# Side-chain replacements in a nanobody against the molybdopterin synthase sulfur carrier subunit

Our target is the molybdopterin synthase sulfur carrier subunit of Streptomyces sp. I6: MIMGTDVQVLYFGILREMYVQAREEHFSLASGATVADLVERIGERHPPFVPIRERIRIAVNEEFAASGHVLSTGDTVALIPRSPEDRTATAS

Our starting nanobody and first reference, numbered sequentially along the chain: QVQLQESGGGLVQAGGSLRLSCAASERLDRIFTMGWFRQGPGKEREFAAAIYISDGSSYYADSVKGRFTISRDNDKNTVYLQMNSLKPDDTAVYYCAAVTLTDDGSSPYAEMRGYWGQGTQVTVSS

Structure prediction before any mutation:
Amino acid sequence: MIMGTDVQVLYFGILREMYVQAREEHFSLASGATVADLVERIGERHPPFVPIRERIRIAVNEEFAASGHVLSTGDTVALIPRSPEDRTATAS
Amino acid sequence: QVQLQESGGGLVQAGGSLRLSCAASERLDRIFTMGWFRQGPGKEREFAAAIYISDGSSYYADSVKGRFTISRDNDKNTVYLQMNSLKPDDTAVYYCAAVTLTDDGSSPYAEMRGYWGQGTQVTVSS
Repeated sequence: MIMGTDVQVLYFGILREMYVQAREEHFSLASGATVADLVERIGERHPPFVPIRERIRIAVNEEFAASGHVLSTGDTVALIPRSPEDRTATAS
Repeated sequence: QVQLQESGGGLVQAGGSLRLSCAASERLDRIFTMGWFRQGPGKEREFAAAIYISDGSSYYADSVKGRFTISRDNDKNTVYLQMNSLKPDDTAVYYCAAVTLTDDGSSPYAEMRGYWGQGTQVTVSS
């Protein structure tokens, strides 16, 4: 039997403080869902996320992941906005 | 730093209308998005409406679609929320919010900062 894909999403920075106002959420996705599919579901639940969705770095289980990355049940997906402190750290 | 000042809150009967204003201390063309969140009694703050300044596109929570309209006046650095067909469930403190976005070209990811107003009370009596 094919089951869906259940993931935990963690929010940081402005996403946690303003857009979502939660540290984490749970999403149930179709089997074979990708990071891109998750991002679309996040935008449906949180409309203000839609225009910034391509400006947010995404990590799956603490490794940065591309939009085509296939998710597995139990994955932890972190949405990481760039902060002003990161600007000084990346001045190169 | 962006400072936000809400106004226009008050008491209104169910079915009535109210218009909120949010004046920004910065020119609107330097702000990426402005919008409104609301917090009802005993509830978490939730998204209501947002407008993206560059193209004027707007986004609404399902609970307010068709009843609320967000708009802007660039000359006055002000965003408005027109609230029609108000229901008792719309009773909340309404917070103006703004996001500035800086893209320095060193990364596809933009630097973002968020700002909140102090809130204005809207009370809808049955």

Every structure here is computed, and each change's effect is inferred from prediction, not measured.

## R113I

The binder with R113I in CDR3 is predicted to underperform the reference. Arginine rests against target P84, while isoleucine only grazes target I14. The loop also loses its salt bridge and backbone hydrogen bond to target R82, which a new contact between binder L101 and target R55 apparently cannot offset.

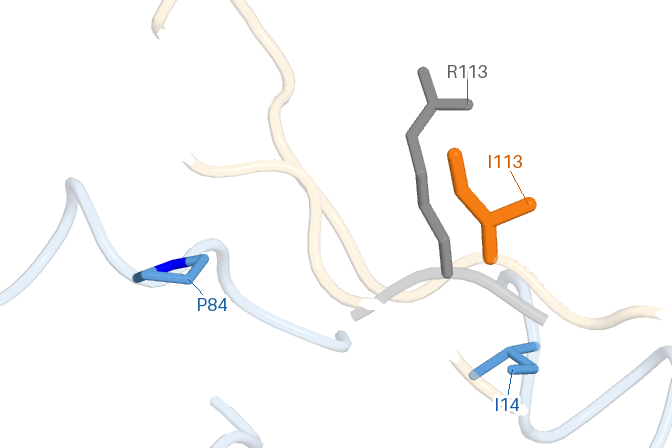
R113I near target I14 and P84, with the old side chain gray, the new one orange and target residues blue. In every panel, a dashed line is a polar contact in that particular model; only those that persist from model to model count as bonds in the text.

## T33I and E111D

The mutant bearing T33I in CDR1 and E111D in CDR3 falls far below the reference in prediction, and cannot be placed reliably. Binder T33 only brushes target Y19, whereas E111 forms a salt bridge with target R87. Aspartate may be too short for that, but we cannot separate the two replacements.

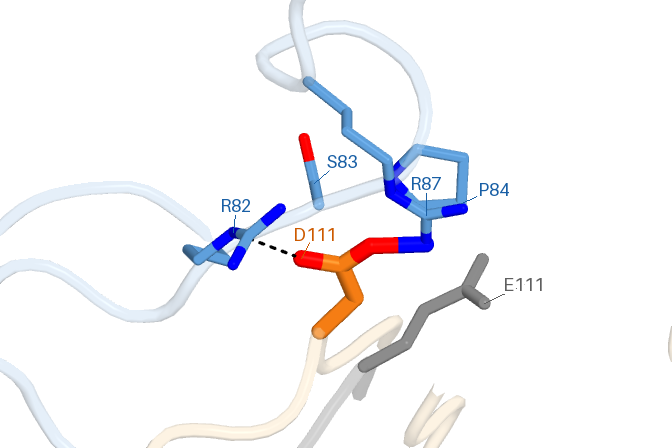
E111D with target R82, S83, P84 and R87.

## A98Q

With A98Q in CDR3, predicted binding goes sharply down. The alanine hardly meets target M18, and the mutant has no dependable docking. Perhaps glutamine crowds the base of the loop, though the contacts don't tell us.

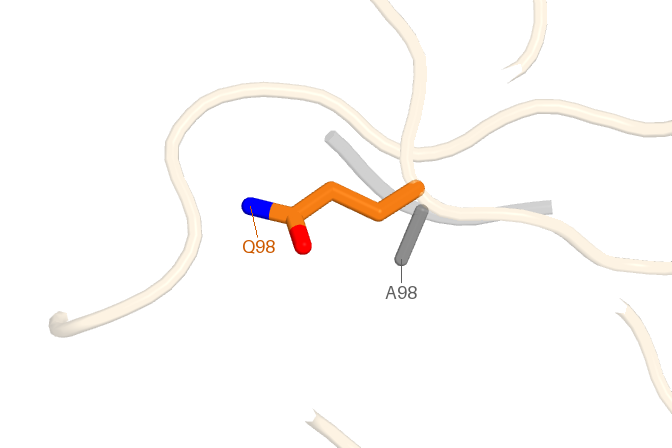
A98Q laid onto the earlier design's pose, with no target residue close enough to draw.

## R113L

Swapped into the reference, R113L impairs predicted binding. Leucine keeps the contact with target P84, and binder E111 gains one with target R82, so lost contacts don't explain this. Since both hydrophobic replacements fall short, arginine's charge or reach may matter.

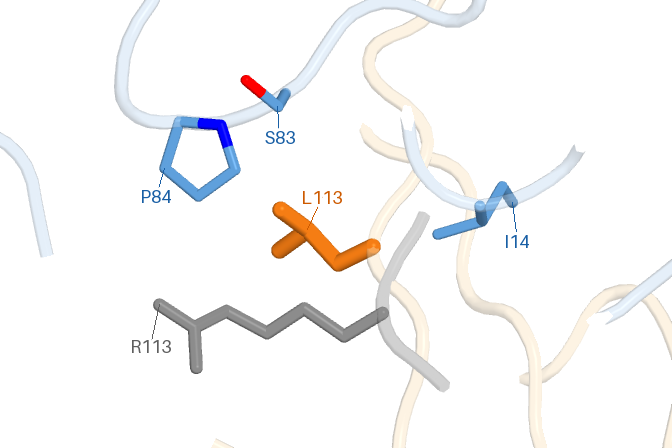
R113L with target I14, S83 and P84.

## D104W

Next to the reference, the D104W mutant is expected to bind far worse. This CDR3 aspartate pairs with target R82. Tryptophan removes the charge and adds bulk, and either could be why no convincing complex emerges.

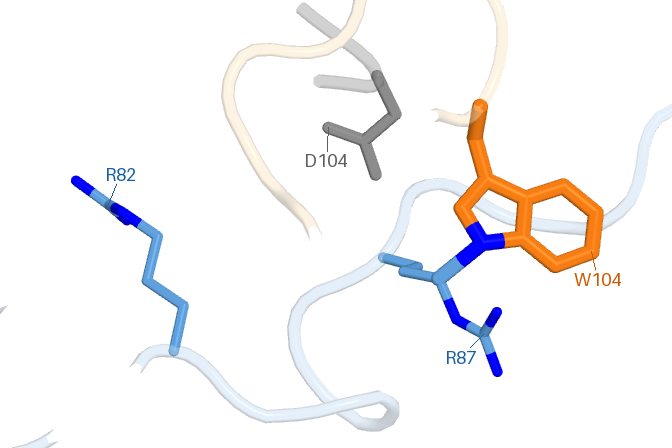
D104W with target R82 and R87.

## A110E

The binder with A110E in CDR3 is predicted to outbind the reference. Alanine simply lies against target R55, but glutamate makes a salt bridge with it, the likely source of the gain. Binder F32 and M112 now meet that arginine too, while M112 leaves target I56. We carry A110E forward in our new reference.

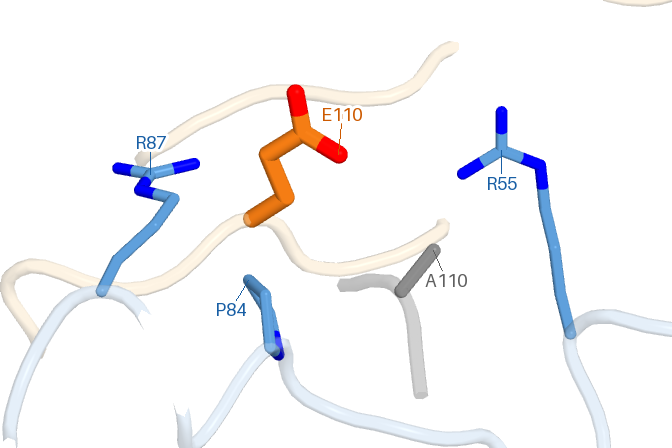
A110E with target R55, P84 and R87, the old binder laid onto the new pose.

## Y59R and V99I

The mutant bearing Y59R in CDR2 and V99I in CDR3 is computed to underperform the reference badly. Tyrosine covers target V50 and P51, while arginine only skims target P47 and V50. Isoleucine keeps valine's contacts with target I14 and Y19 and adds M18, which binder A97 loses. Putting a charge on a nonpolar patch is a plausible cost, but either replacement could be responsible.

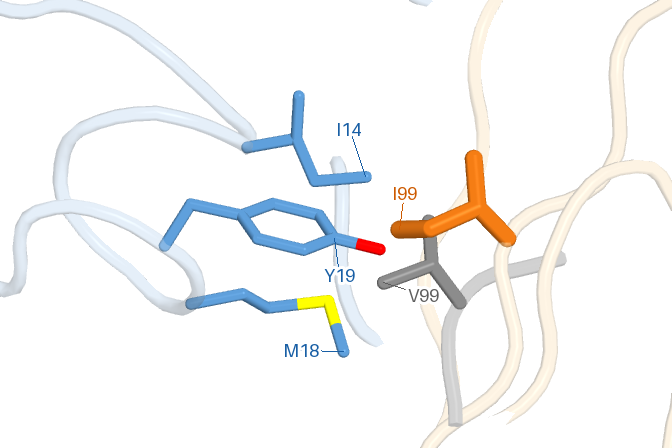
V99I with target I14, M18 and Y19.

## F32W and G114S

For F32W in CDR1 with G114S in CDR3, predicted binding drops steeply, and the docking becomes uncertain. Binder F32 sits against target I52 and R55, while G114 has little contact with target I14 and M18. The larger ring may not fit, or serine may be too polar for its neighbours; this pair cannot tell us which.

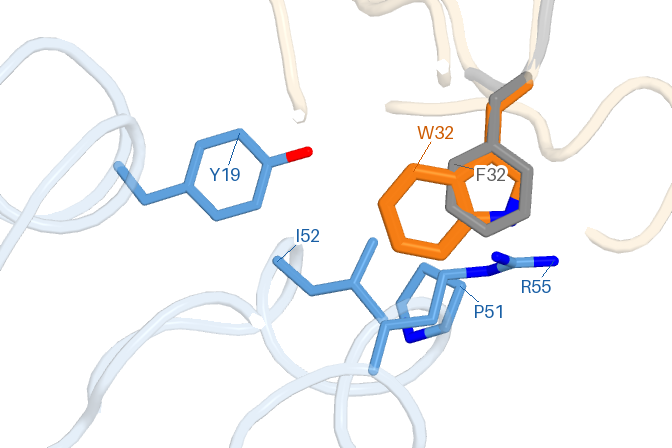
F32W laid onto the earlier design's pose, with target Y19, P51, I52 and R55.

## Y59Q

Introduced into the reference, Y59Q weakens modelled binding. Glutamine stays against target P51 and hydrogen-bonds to the backbone of target P47, but gives up V50. A new hydrogen bond seems a poor trade for an aromatic ring on this nonpolar surface.

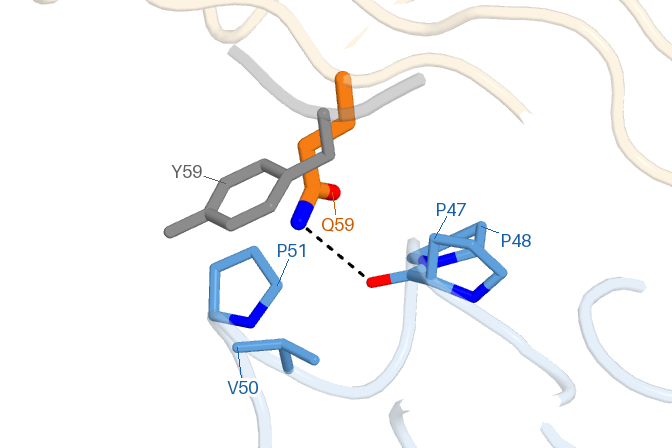
Y59Q with target P47, P48, V50 and P51.

## Y52F

Compared with the reference, the Y52F mutant is predicted to bind worse. This CDR2 replacement removes only a hydroxyl. The ring still lies on target P51 and now reaches target I52 too, so the contacts leave the decline unexplained.

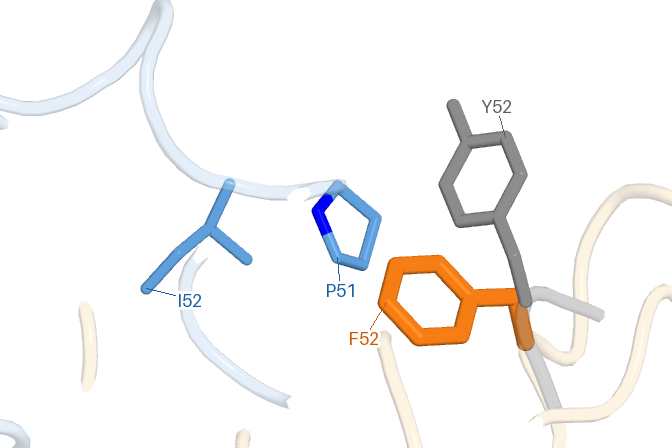
Y52F with target P51 and I52.

## A97K

The binder with A97K in CDR3 is expected to trail the reference by a wide margin, and finds no trustworthy position. Alanine nestles against target M18. A long, charged lysine probably suits neither the space nor that hydrophobic neighbour.

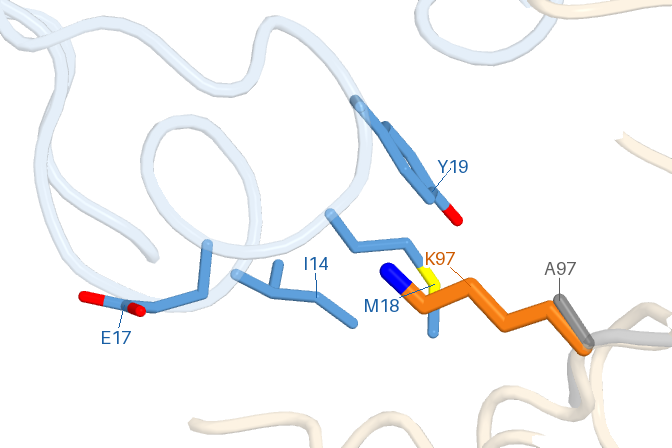
A97K laid onto the earlier design's pose, with target I14, E17, M18 and Y19.

## L101Q

The mutant bearing L101Q in CDR3 performs far below the reference in prediction. Leucine leans on target R55, whereas glutamine hydrogen-bonds to it, and binder framework residue R45 loses its packing against target Q21. Arginine has a hydrocarbon stem as well as a charged tip, and nonpolar cover may be worth more here than another polar partner.

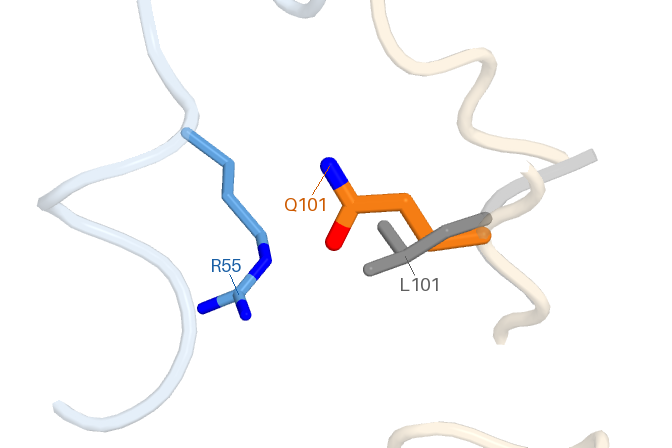
L101Q with target R55, the old binder laid onto the new pose.

## G114L

With G114L, predicted binding stays about level. Leucine reaches target I14, which glycine hardly touches, and the nanobody shifts. Binder T33 gains packing and a hydrogen bond with target Y19, and framework F47 moves from target P48 to Q21. Meanwhile binder R45 and Y59 lose their packing against target Q21 and P51, respectively. Gains and losses seem to cancel, and we keep the reference.

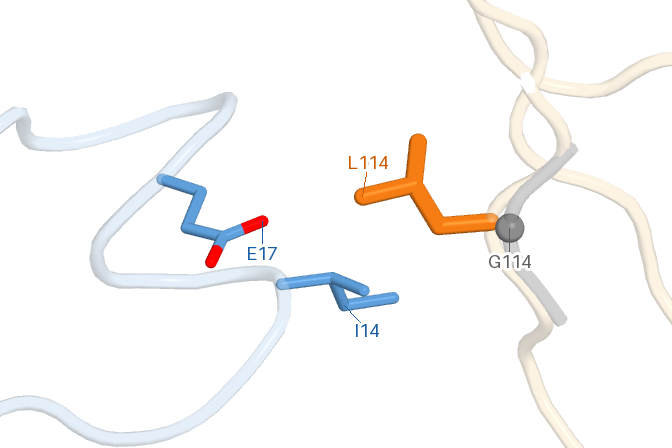
G114L with target I14 and E17, the old binder laid onto the new pose.

## Y115G

Placed in the reference, Y115G severely impairs predicted binding and leaves the complex ill defined. This CDR3 tyrosine makes only glancing contact with target M18, too little to explain the drop. Glycine may leave the loop unsupported and too flexible.

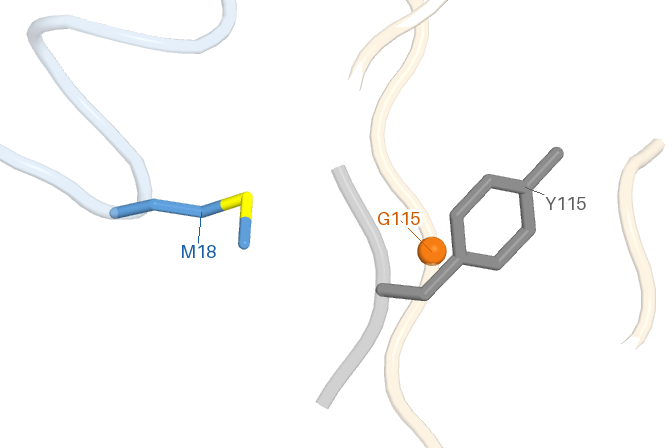
Y115G with target M18.

## G114M

Next to the reference, the G114M mutant is predicted to bind far better. Methionine lies against target I14, E17 and M18, where leucine engages only I14. The nanobody shifts again: binder T33 settles against target M18 and Y19, hydrogen-bonding to the latter. Binder F32, R45 and F47 lose packing against target R55, Q21 and P48, respectively.

Because leucine also brings a shift and that hydrogen bond, the advantage probably comes from methionine's long, flexible chain fitting this surface more fully. This mutant becomes the reference.

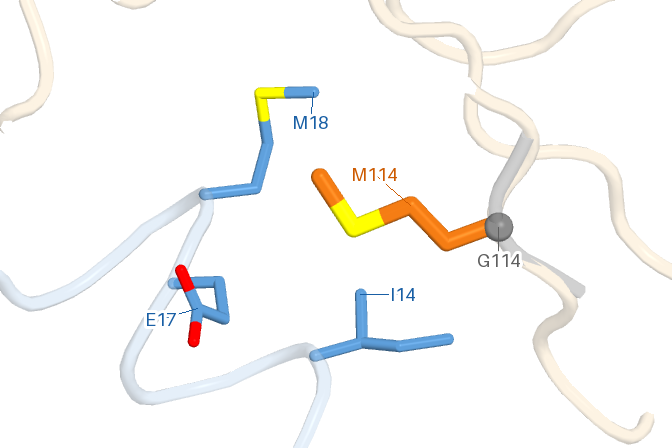
G114M with target I14, E17 and M18, the old binder laid onto the new pose.

## Y52K and A97K

The binder with Y52K and A97K is predicted to underperform the reference heavily, with no reliable docking. Binder Y52 now contacts target Y19 and P51 and hydrogen-bonds to the backbone of target P48, while A97 just brushes target M18. Both lysines bring charge toward nonpolar surface. A97K alone was already very costly in the earlier reference, so we cannot assign Y52K's share.

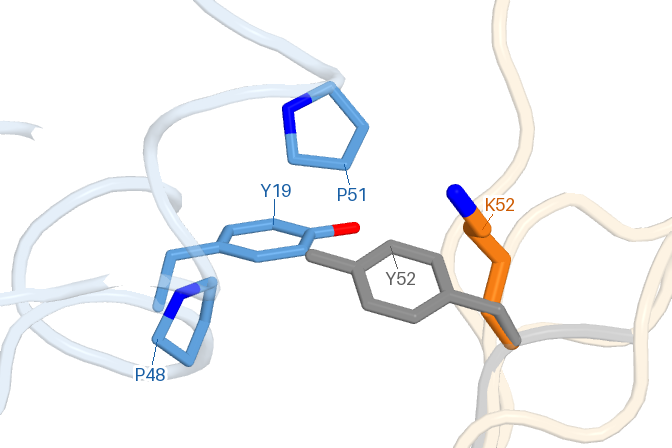
Y52K laid onto the earlier design's pose, with target Y19, P48 and P51.

## Y52V

The mutant bearing Y52V underperforms the reference in prediction. Valine keeps target P51 but loses target Y19 and the hydrogen bond to P48, although binder Y109 gains contact with target R55. It is probably too small to span this patch.

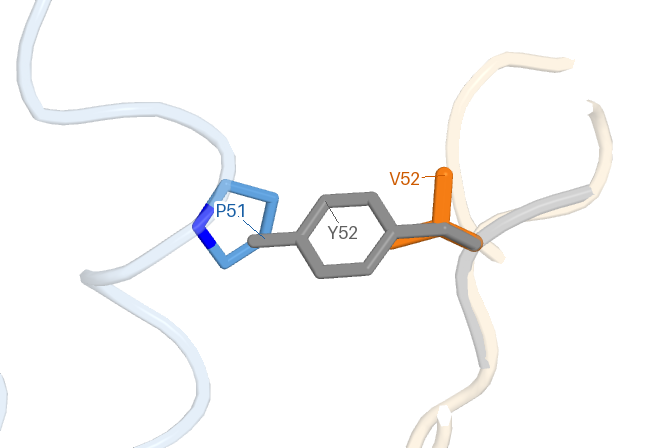
Y52V with target P51, the old binder laid onto the new pose.

## M34V and Y52F

With M34V in CDR1 and Y52F, predicted binding goes up. Binder position 34 scarcely meets target M18 with either side chain. Phenylalanine trades tyrosine's hydrogen bond for packing against target P48, and keeps Y19 and P51. Y52F alone was unfavorable before G114M, so the shifted pose may suit it, or M34V may help indirectly. We carry both into the new reference.

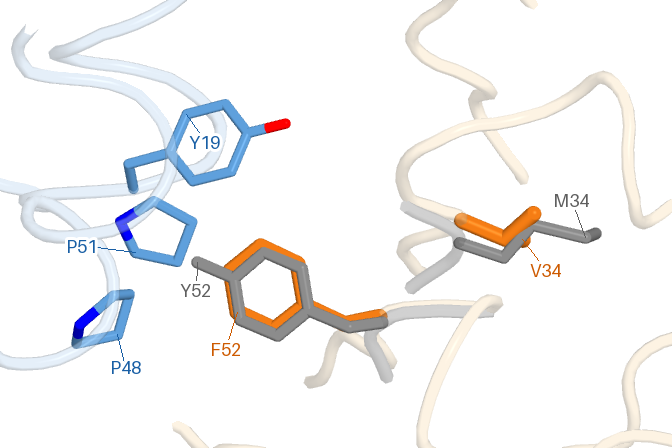
Y52F and M34V, with target Y19, P48 and P51.

## S107D

Swapped into the reference, S107D leaves predicted binding essentially unchanged. This CDR3 serine only grazes target R87, while aspartate sits against target R82 and forms a salt bridge. The cost of shedding water may offset that attraction. The reference stays.

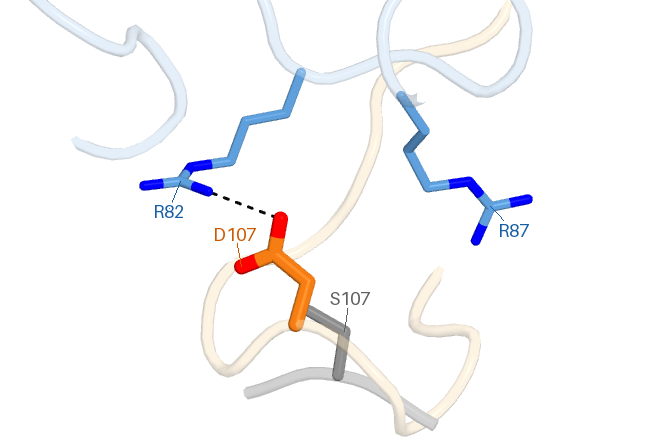
S107D with target R82 and R87.

## The design and its target

Our best design carries M34V, Y52F, A110E and G114M. It has a confidently modelled interface and is predicted to bind far better than the start.

Its sequence is: QVQLQESGGGLVQAGGSLRLSCAASERLDRIFTVGWFRQGPGKEREFAAAIFISDGSSYYADSVKGRFTISRDNDKNTVYLQMNSLKPDDTAVYYCAAVTLTDDGSSPYEEMRMYWGQGTQVTVSS

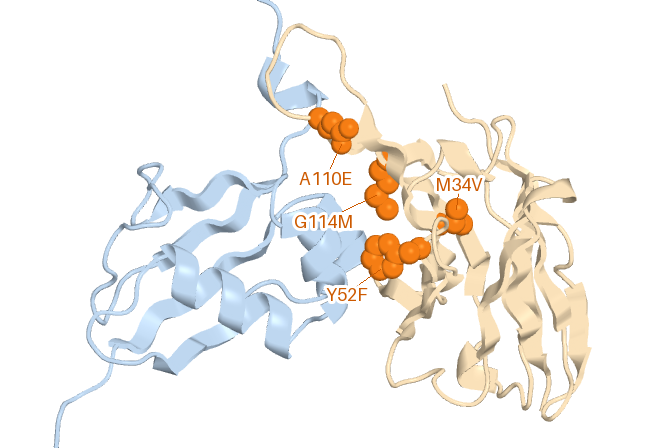
The whole final complex, with the target pale blue, the binder pale orange and side chains that differ from the start as orange spheres.

So what does this target want? The predictions favor hydrophobic cover for its helical I14 and M18, supplied by binder V99 and especially a flexible methionine at 114. Binder M112 also meets target I14, I52 and P81, and makes a backbone hydrogen bond to target R82. Aromatic rings at binder 32, 52 and 59 cover the patch formed by target Y19, P48, P51 and I52, with binder T33 hydrogen-bonding to Y19.

At the target's arginines, the predictions favor well-placed acids. Binder E110 pairs with target R55, which also takes nonpolar contact from binder L101, while binder D104 and E111 pair with target R87 in the final pose. An extra salt bridge from binder 107 brings no clear gain.

In the binder, the predictions argue against enlarging A97 or A98 to lysine or glutamine, putting glutamine at 59 or 101, shrinking the ring at 52, and replacing D104 with tryptophan. They also favor keeping R113 and Y115, whose value their modest contacts don't reveal.